# Nanobody mutations against a DUF4254 protein from Nocardia cyriacigeorgica

How does a small antibody domain hold on to a mostly helical surface, and what happens when its side chains change? The target is a DUF4254 domain-containing protein from Nocardia cyriacigeorgica; the binder is a nanobody. Every structure and every binding outcome here is a computed prediction, and nothing has been measured.

Target sequence: MPIGDNMLPSADELLSAIRCGRTDGAPLREWAWQLAVLYRDLIVDARERTGIRAGISGIVHDIDSWLAGQLPNTRCGPVKGTESLGSVVARLAEAQVVACWELTRLPAGDDRVHRAWVQLAELRDGYDDLVPVVASGRIDLPRSWRGIDDAEREFNDPDYRNRARRERR

Starting nanobody sequence: QVQLVESGGGLVQAGGSLRLSCAASRSAIRVYSIGWYRQAPGKQRELVADISRGGSTNYADSVKGRFTIARDNAKNTAYLQMNSLKPEDTAVYYCNARPAYESGRDLWGQGTQVTVSS

Predicted complex (target, then binder):
């Protein structure tokens, strides 16, 4: 089951978008760049973390919706993955942003710098291994869902809390 | 090319309301800080309100409590709700998008006229 457009970029193409903004109009590269912008903000802006994380979740959702639209009408692959494509791309963007941040802040020999770049290399290789498997239909990836974020939002909604109190009475 | 298009301006009587919209055509606004500026004839352009990528807002003292800035990233649009309008709010209103880390590359719309009659 091929991706008809062959529009899944390599890890290097995504990382170029993440580092430099070179998206060439490709939607997945554009989303990777947006994730990088938001992850950079997340490091420095403690007061806006909730809004920034909501933005990251929105991009992950957009990627997963886009991928669903790129696949044929079948959803039956022989192997089931546990992470959505949007989540994988977001983790790659996070790893690149963190690796660059640690290098600007710490000596190059620091254990944290080393660990960050090892993490990035592992995720990069994993993404490149995943791409052909997804493109050929040998694996089905789940869609992200907002899960705990939706539950937390509903719990903090005044209308929901008022309804819940009435029902317990 | 990213373009910002303002809409929602017009003529309104004092005490009235208008809602300005700023729509982006080619790039997601979620990676920009969005601001509204205004310029009355013979005056310098002044900041009215802005909203960060994470949702924090800031307002000029002259509009606090009357104006509300919002963004809807899913619709790729930012808004300025203007209530309790006064004749001194008469100006051309401009939408501004400021990128995260490339200062000097601000994007501006062409402006929309707001006229508040007494």
């Amino acid at each position: 089951m091929p991706i008809g457009d062959n529009m899944l970029p390599s890890a290097d193409e995504l990382l170029s978008a993440i580092r430099c903004g070179r998206t060439d109009g490709a939607p997945l590269r554009e989303w990777a760049w947006q994730l990088a912008v938001l992850y950079r903000d997340l490091i420095v802006d403690a007061r806006e973390r909730t809004g920034i994380r909501a933005g990251i979740s929105g991009i992950v959702h957009d990627i997963d919706s886009w991928l669903a639209g790129q696949l044929p009408n079948t959803r039956c692959g022989p192997v089931k993955g546990t992470e959505s494509l949007g989540s994988v791309v977001a983790r790659l963007a996070e790893a690149q942003v963190v690796a660059c941040w640690e290098l600007t802040r710490l000596p190059a020999g620091d254990d944290r710098v080393h660990r960050a770049w090892v993490q990035l290399a592992e995720l990069r290789d994993g993404y490149d291994d995943l791409v052909p498997v997804v493109a050929s239909g040998r694996i089905d990836l789940p869609r992200s869902w907002r899960g705990i974020d939706d539950a937390e939002r509903e719990f903090n909604d005044p209308d929901y809390r008022n309804r819940a109190r009435r029902e317990r009475r | 090319q990213v373009q910002l298009v303002e809409s929602g301006g017009g003529l309104v009587q004092a005490g009235g309301s208008l809602r300005l919209s700023c729509a982006a055509s080619r790039s997601a606004i979620r990676v920009y800080s969005i601001g509204w500026y205004r310029q009355a004839p013979g005056k310098q352009r002044e900041l009215v309100a802005d909203i960060s990528r994470g949702g924090s807002t800031n307002y000029a003292d002259s509009v606090k409590g009357r104006f509300t800035i919002a963004r809807d990233n899913a619709k790729n649009t930012a808004y300025l709700q203007m209530n309790s309008l006064k004749p001194e709010d008469t100006a051309v209103y401009y939408c501004n998008a400021r990128p995260a880390y490339e200062s000097g590359r601000d994007l501006w719309g062409q402006g929309t006229q707001v006229t508040v009659s007494s």

Numbering runs sequentially along each chain, so it differs from the usual antibody schemes. In the starting model, all three binding loops touch the target. In CDR1, the binder's Arg30 hydrogen-bonds to the target's Gln34, packs on Ile59 and forms a salt bridge with Asp62, while Val31 packs on Gln34 and Val37. In CDR2, Ser52 and Ser56 hydrogen-bond to the target's Glu48, and Arg53 pairs with Asp41. In CDR3, Tyr101 rests on Val37. The surface is thus part greasy, part acidic. This design is the first current lead.

## Val31Ile/Arg105Pro

Take one mutation in CDR1 and one in CDR3. Would one anticipate the Val31Ile/Arg105Pro mutant to bind the target less well than the current lead?

Result: No; better binding is predicted, and this mutant becomes the current lead. Val31 packs on the target's Gln34 and Val37; Ile31 keeps both and adds Trp33 and Leu38. Isoleucine's larger greasy surface probably suits this patch. Neither Arg105 nor Pro105 has a steady target contact, but the two mutations come together, so the gain cannot be divided between them.

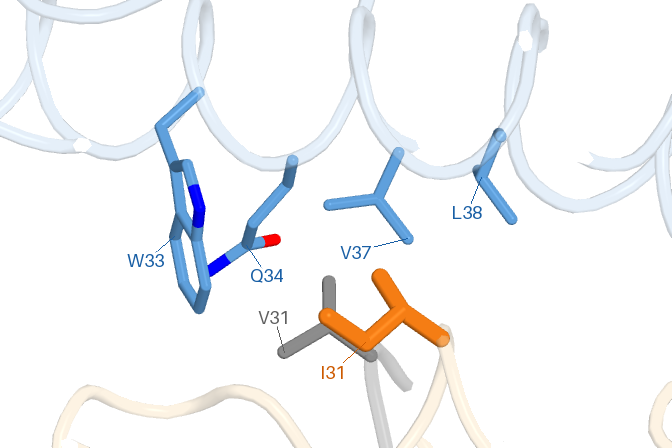
Close-up of Val31Ile with target residues Trp33, Gln34, Val37 and Leu38; the old side chain is gray, the new one orange and the target's residues blue. Throughout, dashed lines are the polar contacts of just the one model drawn; some don't hold up in repeat predictions, and the text doesn't count them.

## Arg26Lys/Ile31Thr/Ser33Lys/Ser52Asp

Now three mutations in CDR1 and one in CDR2. Does Arg26Lys/Ile31Thr/Ser33Lys/Ser52Asp leave predicted binding unchanged?

Result: No, predicted binding goes down, and by a large margin; the current lead stays. In that lead, Arg26 pairs with the target's Glu30 and packs on Trp33, Ile31 fills its greasy patch, Ser33 hydrogen-bonds to Glu48, and Ser52 lies lightly against Glu48. For the mutant, the model finds no placement it can trust. One plausible contributor is Asp52, which brings negative charge near the acidic Glu48, but nothing here separates the four mutations.

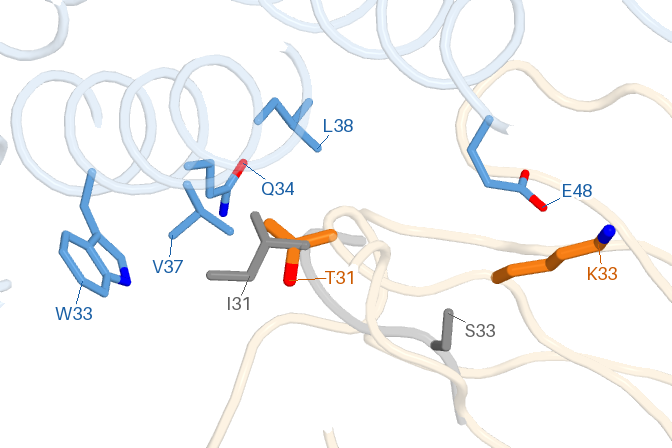
Close-up of Ile31Thr and Ser33Lys with target residues Trp33, Gln34, Val37, Leu38 and Glu48.

## Gly54Ser/Ala100Thr

Next come two small residues, one in CDR2 and one in CDR3. Should Gly54Ser/Ala100Thr be considered a gain-of-binding mutant?

Result: Yes, it is predicted to gain binding, and it becomes the current lead. Gly54 only grazes the target's Glu48 and Gly51, whereas Ser54 makes a hydrogen bond to Glu48 through its backbone. Ala100 packs on Asp41; Thr100 instead packs on Asp45 and hydrogen-bonds to it. Threonine's added polarity plausibly suits that acidic neighbour. Nearby, Tyr101 gains packing on Arg40 and a backbone hydrogen bond to Asp41. Credit remains shared between the two mutations.

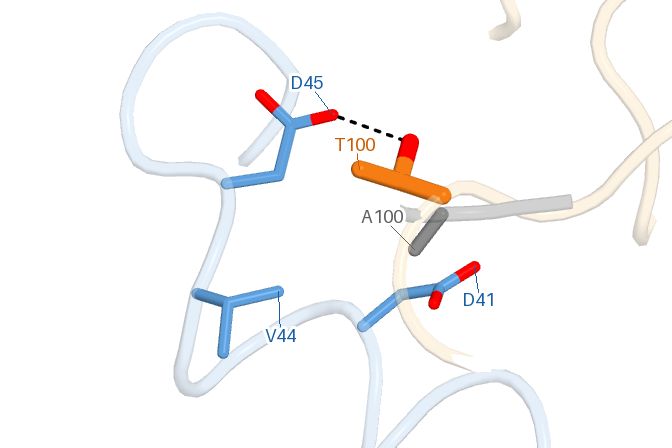
Close-up of Ala100Thr with target residues Asp41, Val44 and Asp45.

## Ala28Val

Here a single CDR1 residue grows. Assuming the Ala28Val mutant were built, would it beat the current lead at binding the target?

Result: Probably not; it is predicted to fall far short, and the current lead stays. Ala28 lies lightly against the target's Gln34, and Val28 packs on it more firmly. Yet Arg26 loses its packing on Trp33 and its backbone hydrogen bond to Gln34, and Arg30 loses a hydrogen bond to the backbone of Gly58. The bulkier side chain may disturb its neighbours, costing more than it earns.

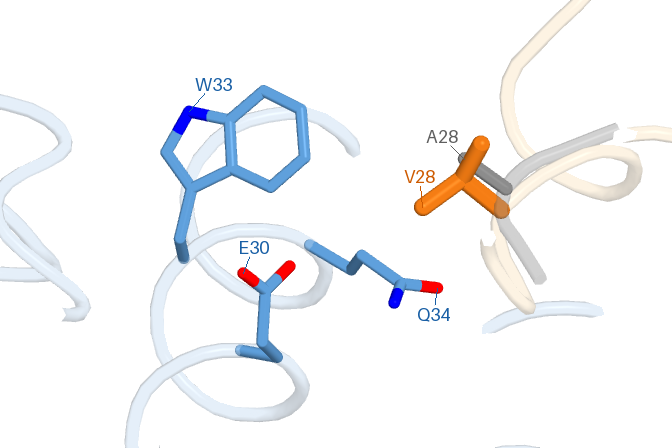
Close-up of Ala28Val with target residues Glu30, Trp33 and Gln34.

## Arg26Leu

Still in CDR1, a charged side chain becomes a greasy one. If the binder carried Arg26Leu, would its predicted binding to the target get stronger?

Result: No, it would weaken instead, so the current lead stays. Arg26 forms a salt bridge with the target's Glu30 and packs on Trp33. Leu26 still packs on Glu30 and keeps the backbone hydrogen bond to Gln34, but the salt bridge and the Trp33 contact are gone. Uncharged leucine cannot pair with Glu30, which likely accounts for part of the loss. Thr100's contacts with Asp45 also disappear.

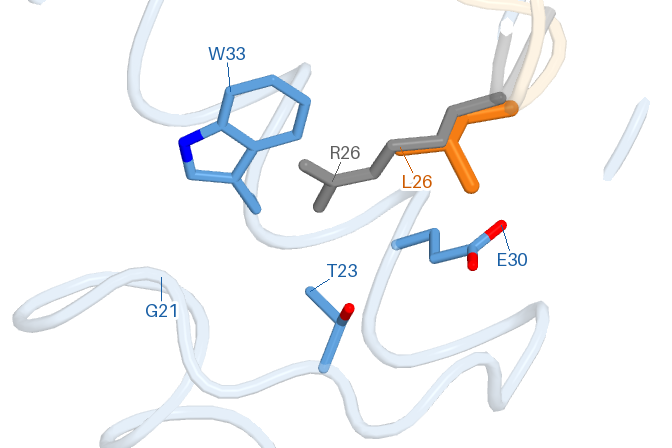
Close-up of Arg26Leu with target residues Gly21, Thr23, Glu30 and Trp33.

## Arg30Asn/Ser54Arg

One mutation removes an arginine from CDR1, and the other adds one in CDR2. Would one anticipate the Arg30Asn/Ser54Arg mutant to bind the target less well than the current lead?

Result: Yes, far weaker binding is predicted, and the current lead stays. Arg30 packs on the target's Gly55 and Ile59, hydrogen-bonds to the backbone of Gly58 and forms a salt bridge with Asp62. Ser54 contributes its backbone hydrogen bond to Glu48. With both changed, the model no longer settles on a reliable pose. Asparagine has no charge to offer Asp62, though this pair alone cannot show which mutation does the damage.

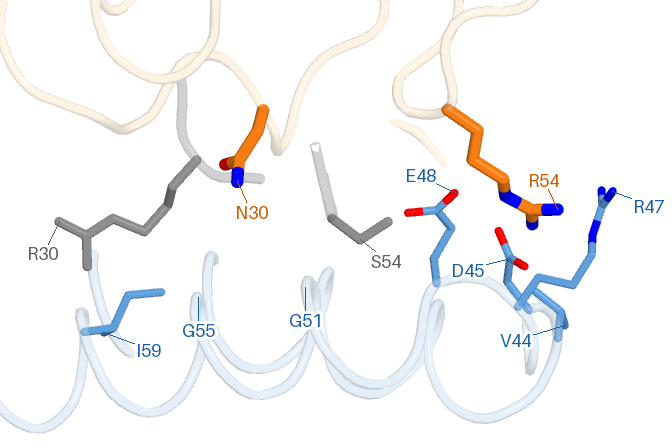
Close-up of Arg30Asn and Ser54Arg with target residues Val44, Asp45, Arg47, Glu48, Gly51, Gly55 and Ile59.

## Ala28Ser/Ile31Val

Both mutations are modest, and both sit in CDR1; the second restores the starting residue. Does Ala28Ser/Ile31Val leave predicted binding unchanged?

Result: No, predicted binding goes down sharply, and the current lead stays. Ala28 touches the target's Gln34 only lightly, while Ile31 packs on Trp33, Gln34, Val37 and Leu38. No dependable pose emerges for the mutant. Valine offers less greasy surface than isoleucine, but that seems too small a change to explain so large a drop, and the contacts do not reveal the rest.

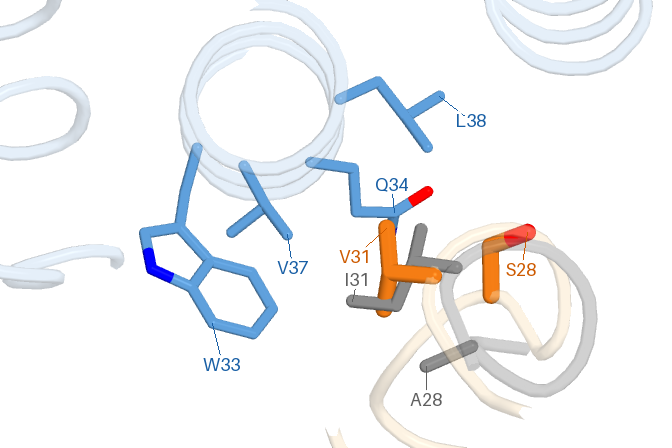
Close-up of Ile31Val and Ala28Ser with target residues Trp33, Gln34, Val37 and Leu38.

## Ser54Arg

Now the CDR2 mutation stands alone. Should Ser54Arg be considered a gain-of-binding mutant?

Result: No, it is predicted to lose binding, and heavily; the current lead stays. Ser54's backbone hydrogen bond to the target's Glu48 has no confident counterpart once arginine takes over. Since a positive charge ought to get along with Glu48, arginine's bulk is the likelier problem. This mutation is enough on its own to cause a large predicted loss, which leaves the share of Arg30Asn in the earlier pair unknown.

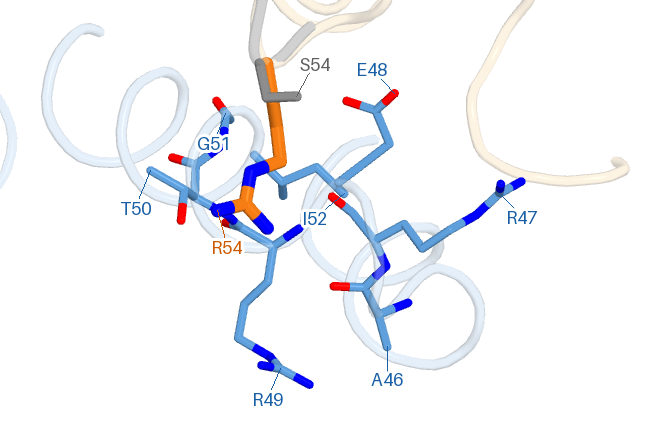
Close-up of Ser54Arg, laid onto the earlier design's pose, with target residues Ala46, Arg47, Glu48, Arg49, Thr50, Gly51 and Ile52.

## Pro99Gln

Turn to CDR3, where a rigid residue becomes a flexible, polar one. Assuming the Pro99Gln mutant were built, would it beat the current lead at binding the target?

Result: Most likely, yes, and by a large predicted margin; it becomes the current lead. Pro99 has no steady target contact, and Gln99 only brushes the target's Val37 and Asp41. Elsewhere, Arg30 trades its hydrogen bond to the backbone of Gly58 for one to Gln34, and Arg53 packs on Glu48, while Ser54 loses its backbone hydrogen bond to Glu48. These modest exchanges do not explain so large a gain.

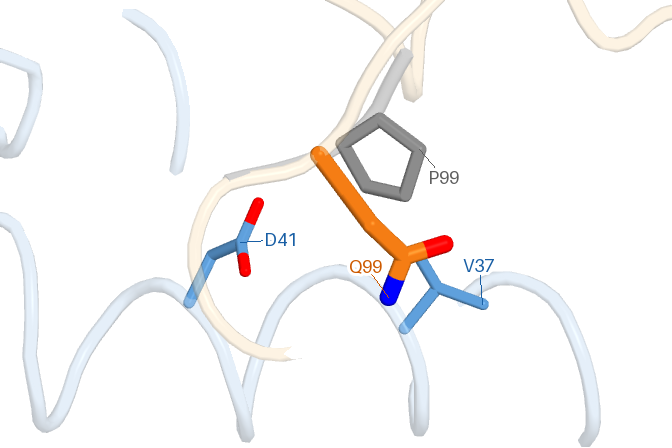
Close-up of Pro99Gln with target residues Val37 and Asp41.

## Tyr32Phe/Gln99Ser/Tyr101Phe/Asp106Glu

One mutation falls in CDR1 and three in CDR3. If the binder carried Tyr32Phe/Gln99Ser/Tyr101Phe/Asp106Glu, would its predicted binding to the target get stronger?

Result: Yes, it would get stronger, and this mutant becomes the current lead. Phe101 keeps Tyr101's packing on the target's Arg40, Val44 and Trp101, along with the backbone hydrogen bond to Asp41. The aromatic ring probably matters more here than tyrosine's hydroxyl. Ser99 touches Val37 and Asp41 as lightly as Gln99 does, Phe32 loses a faint contact with Trp33, and residue 106 has no steady contact either way. Pro105 now packs on Trp33 and Val37. The gain belongs to the group, not to any one member.

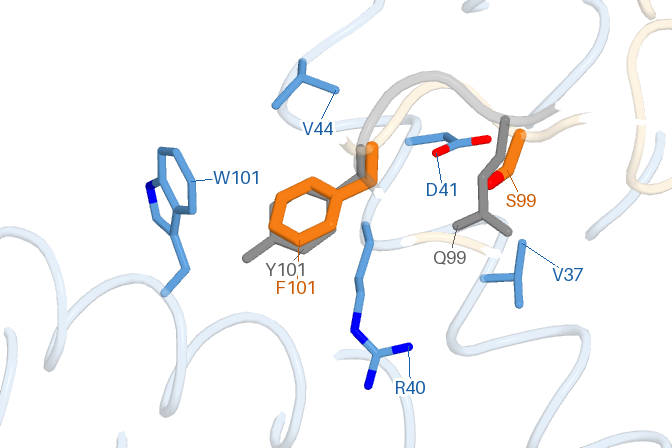
Close-up of Tyr101Phe and Gln99Ser with target residues Val37, Arg40, Asp41, Val44 and Trp101.

## Arg26Gln/Arg30Trp/Arg53His/Ser54His

Three arginines and a serine change across CDR1 and CDR2. Would one anticipate the Arg26Gln/Arg30Trp/Arg53His/Ser54His mutant to bind the target less well than the current lead?

Result: Yes, much weaker binding is predicted, and the current lead stays. Arg26 pairs with the target's Glu30, Arg30 with Asp62, and Arg53 with Asp41, Asp45 and Glu48; Ser54 hydrogen-bonds to Glu48 and Gly51. The mutant has no pose the model trusts. Giving up arginine's dependable positive charge at three places facing acidic residues is a likely cause, though the individual shares stay hidden.

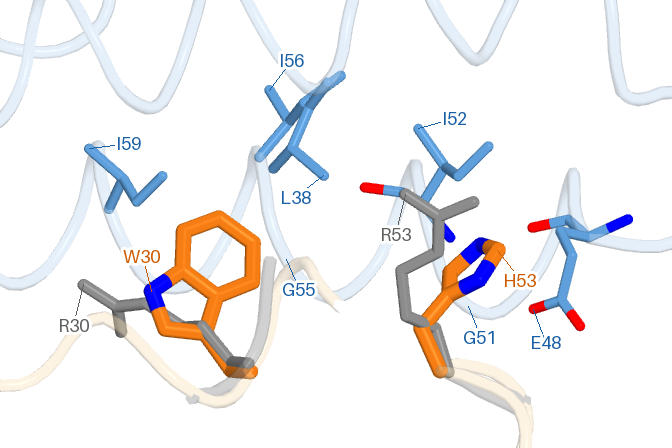
Close-up of Arg53His and Arg30Trp, laid onto the earlier design's pose, with target residues Leu38, Glu48, Gly51, Ile52, Gly55, Ile56 and Ile59.

## Ser52His/Ser99His

Two serines, one in CDR2 and one in CDR3, become histidines. Does Ser52His/Ser99His leave predicted binding unchanged?

Result: No, predicted binding goes down steeply, and the current lead stays. Ser52 lies lightly against the target's Glu48, and Ser99 against Val37 and Asp41. With histidine at both places, the modelled interface is no longer reliable. Histidine is much larger than serine, so crowding is a reasonable suspicion, but either position could be responsible.

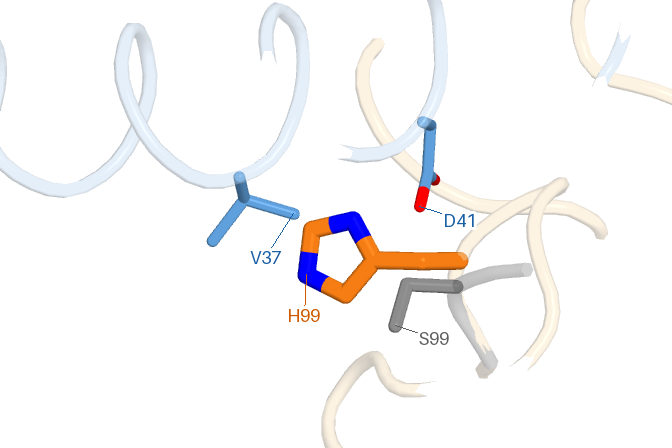
Close-up of Ser99His, laid onto the earlier design's pose, with target residues Val37 and Asp41.

## Ser54Thr/Phe101His

Here CDR2 gains a methyl group, and CDR3 swaps one aromatic ring for another. Should Ser54Thr/Phe101His be considered a gain-of-binding mutant?

Result: No, predicted binding is neutral, and the current lead stays. Thr54 keeps the side-chain hydrogen bond to the backbone of the target's Gly51 but loses the backbone one to Glu48. His101 still packs on Arg40 and Val44 and keeps its backbone hydrogen bond to Asp41, but it gives up Trp101. The contacts alone would suggest a small loss, which the prediction does not show.

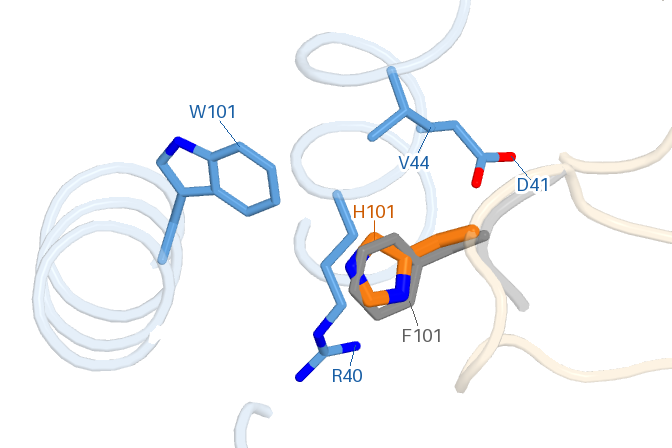
Close-up of Phe101His with target residues Arg40, Asp41, Val44 and Trp101.

## Arg30Ser/Ile31Ala/Thr100Pro/Pro105Asn

Two mutations in CDR1 join two in CDR3. Assuming the Arg30Ser/Ile31Ala/Thr100Pro/Pro105Asn mutant were built, would it beat the current lead at binding the target?

Result: Probably not; it is predicted to fall far short, and the current lead stays. Arg30 holds the target's Asp62 and Ile59, Ile31 covers the patch around Trp33, Thr100 engages Asp41, Val44 and Asp45, and Pro105 packs on Trp33 and Val37. None of this survives in a trustworthy pose. The mutant trims both charge and greasy surface, a likely reason for the loss, but the four effects cannot be separated.

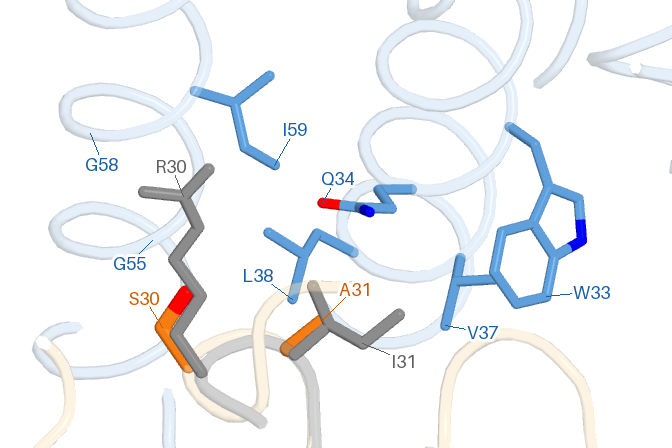
Close-up of Arg30Ser and Ile31Ala, laid onto the earlier design's pose, with target residues Trp33, Gln34, Val37, Leu38, Gly55, Gly58 and Ile59.

## Arg30Ala

Finally, one CDR1 arginine is cut back by itself. If the binder carried Arg30Ala, would its predicted binding to the target get stronger?

Result: No, it would weaken instead, and the current lead stays. Arg30 packs on the target's Ile59 and forms a salt bridge with Asp62; Ala30 has no steady contact, and neighbouring Ile31 loses its packing on Trp33. Alanine has neither the charge nor the reach to replace arginine, which fits the loss.

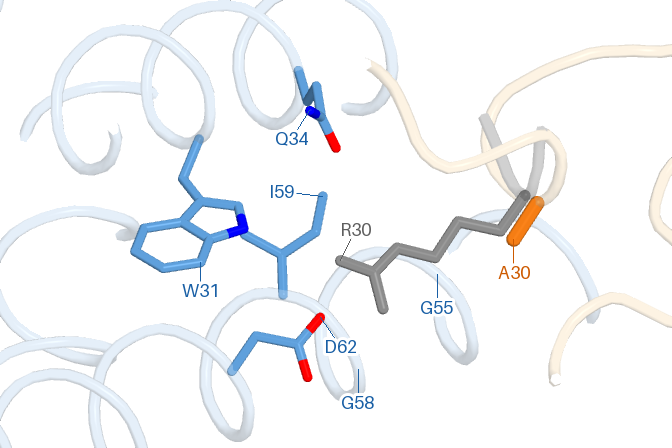
Close-up of Arg30Ala with target residues Trp31, Gln34, Gly55, Gly58, Ile59 and Asp62.

## The overall best design

The best design overall is the Tyr32Phe/Gln99Ser/Tyr101Phe/Asp106Glu mutant, which also carries Val31Ile, Arg105Pro, Gly54Ser and Ala100Thr from earlier leads. It is predicted to bind far better than the starting nanobody.

Final nanobody sequence: QVQLVESGGGLVQAGGSLRLSCAASRSAIRIFSIGWYRQAPGKQRELVADISRSGSTNYADSVKGRFTIARDNAKNTAYLQMNSLKPEDTAVYYCNARSTFESGPELWGQGTQVTVSS

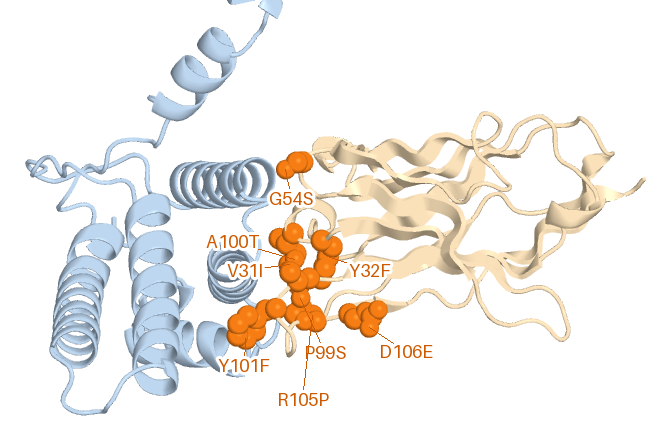
The whole final complex, with the target pale blue, the binder pale orange and the side chains that differ from the start shown as orange spheres.

## What this target wants from a binder

The predictions favor arginines facing the target's acidic residues: Arg26 toward Glu30, Arg30 toward Asp62, and Arg53 toward Asp41, Asp45 and Glu48. Single mutations support the first two; Arg53 is changed only in company, so its case is weaker.

Between these charges, position 31 appears to want a full-sized greasy side chain against Trp33, Gln34, Val37 and Leu38. Isoleucine serves best so far, although every change there comes with others. Position 101 favors an aromatic ring, with histidine seemingly tolerated. Thr100 and Pro105 look useful beside Asp45 and Trp33 respectively, again without isolated proof.

Small residues suit the tight spots. Alanine is favored at 28, where valine alone is costly, and serine at 54, where arginine alone is very costly but threonine appears acceptable. At 99, glutamine clearly improves on proline in the predictions, and serine also works within a successful group. Serine at 52 is the safer choice, since both aspartate and histidine appear only in mutants that fail.

What should a designer avoid, then? The predictions warn against removing the arginines, shrinking or polarizing position 31, and forcing bulk into positions 28 and 54.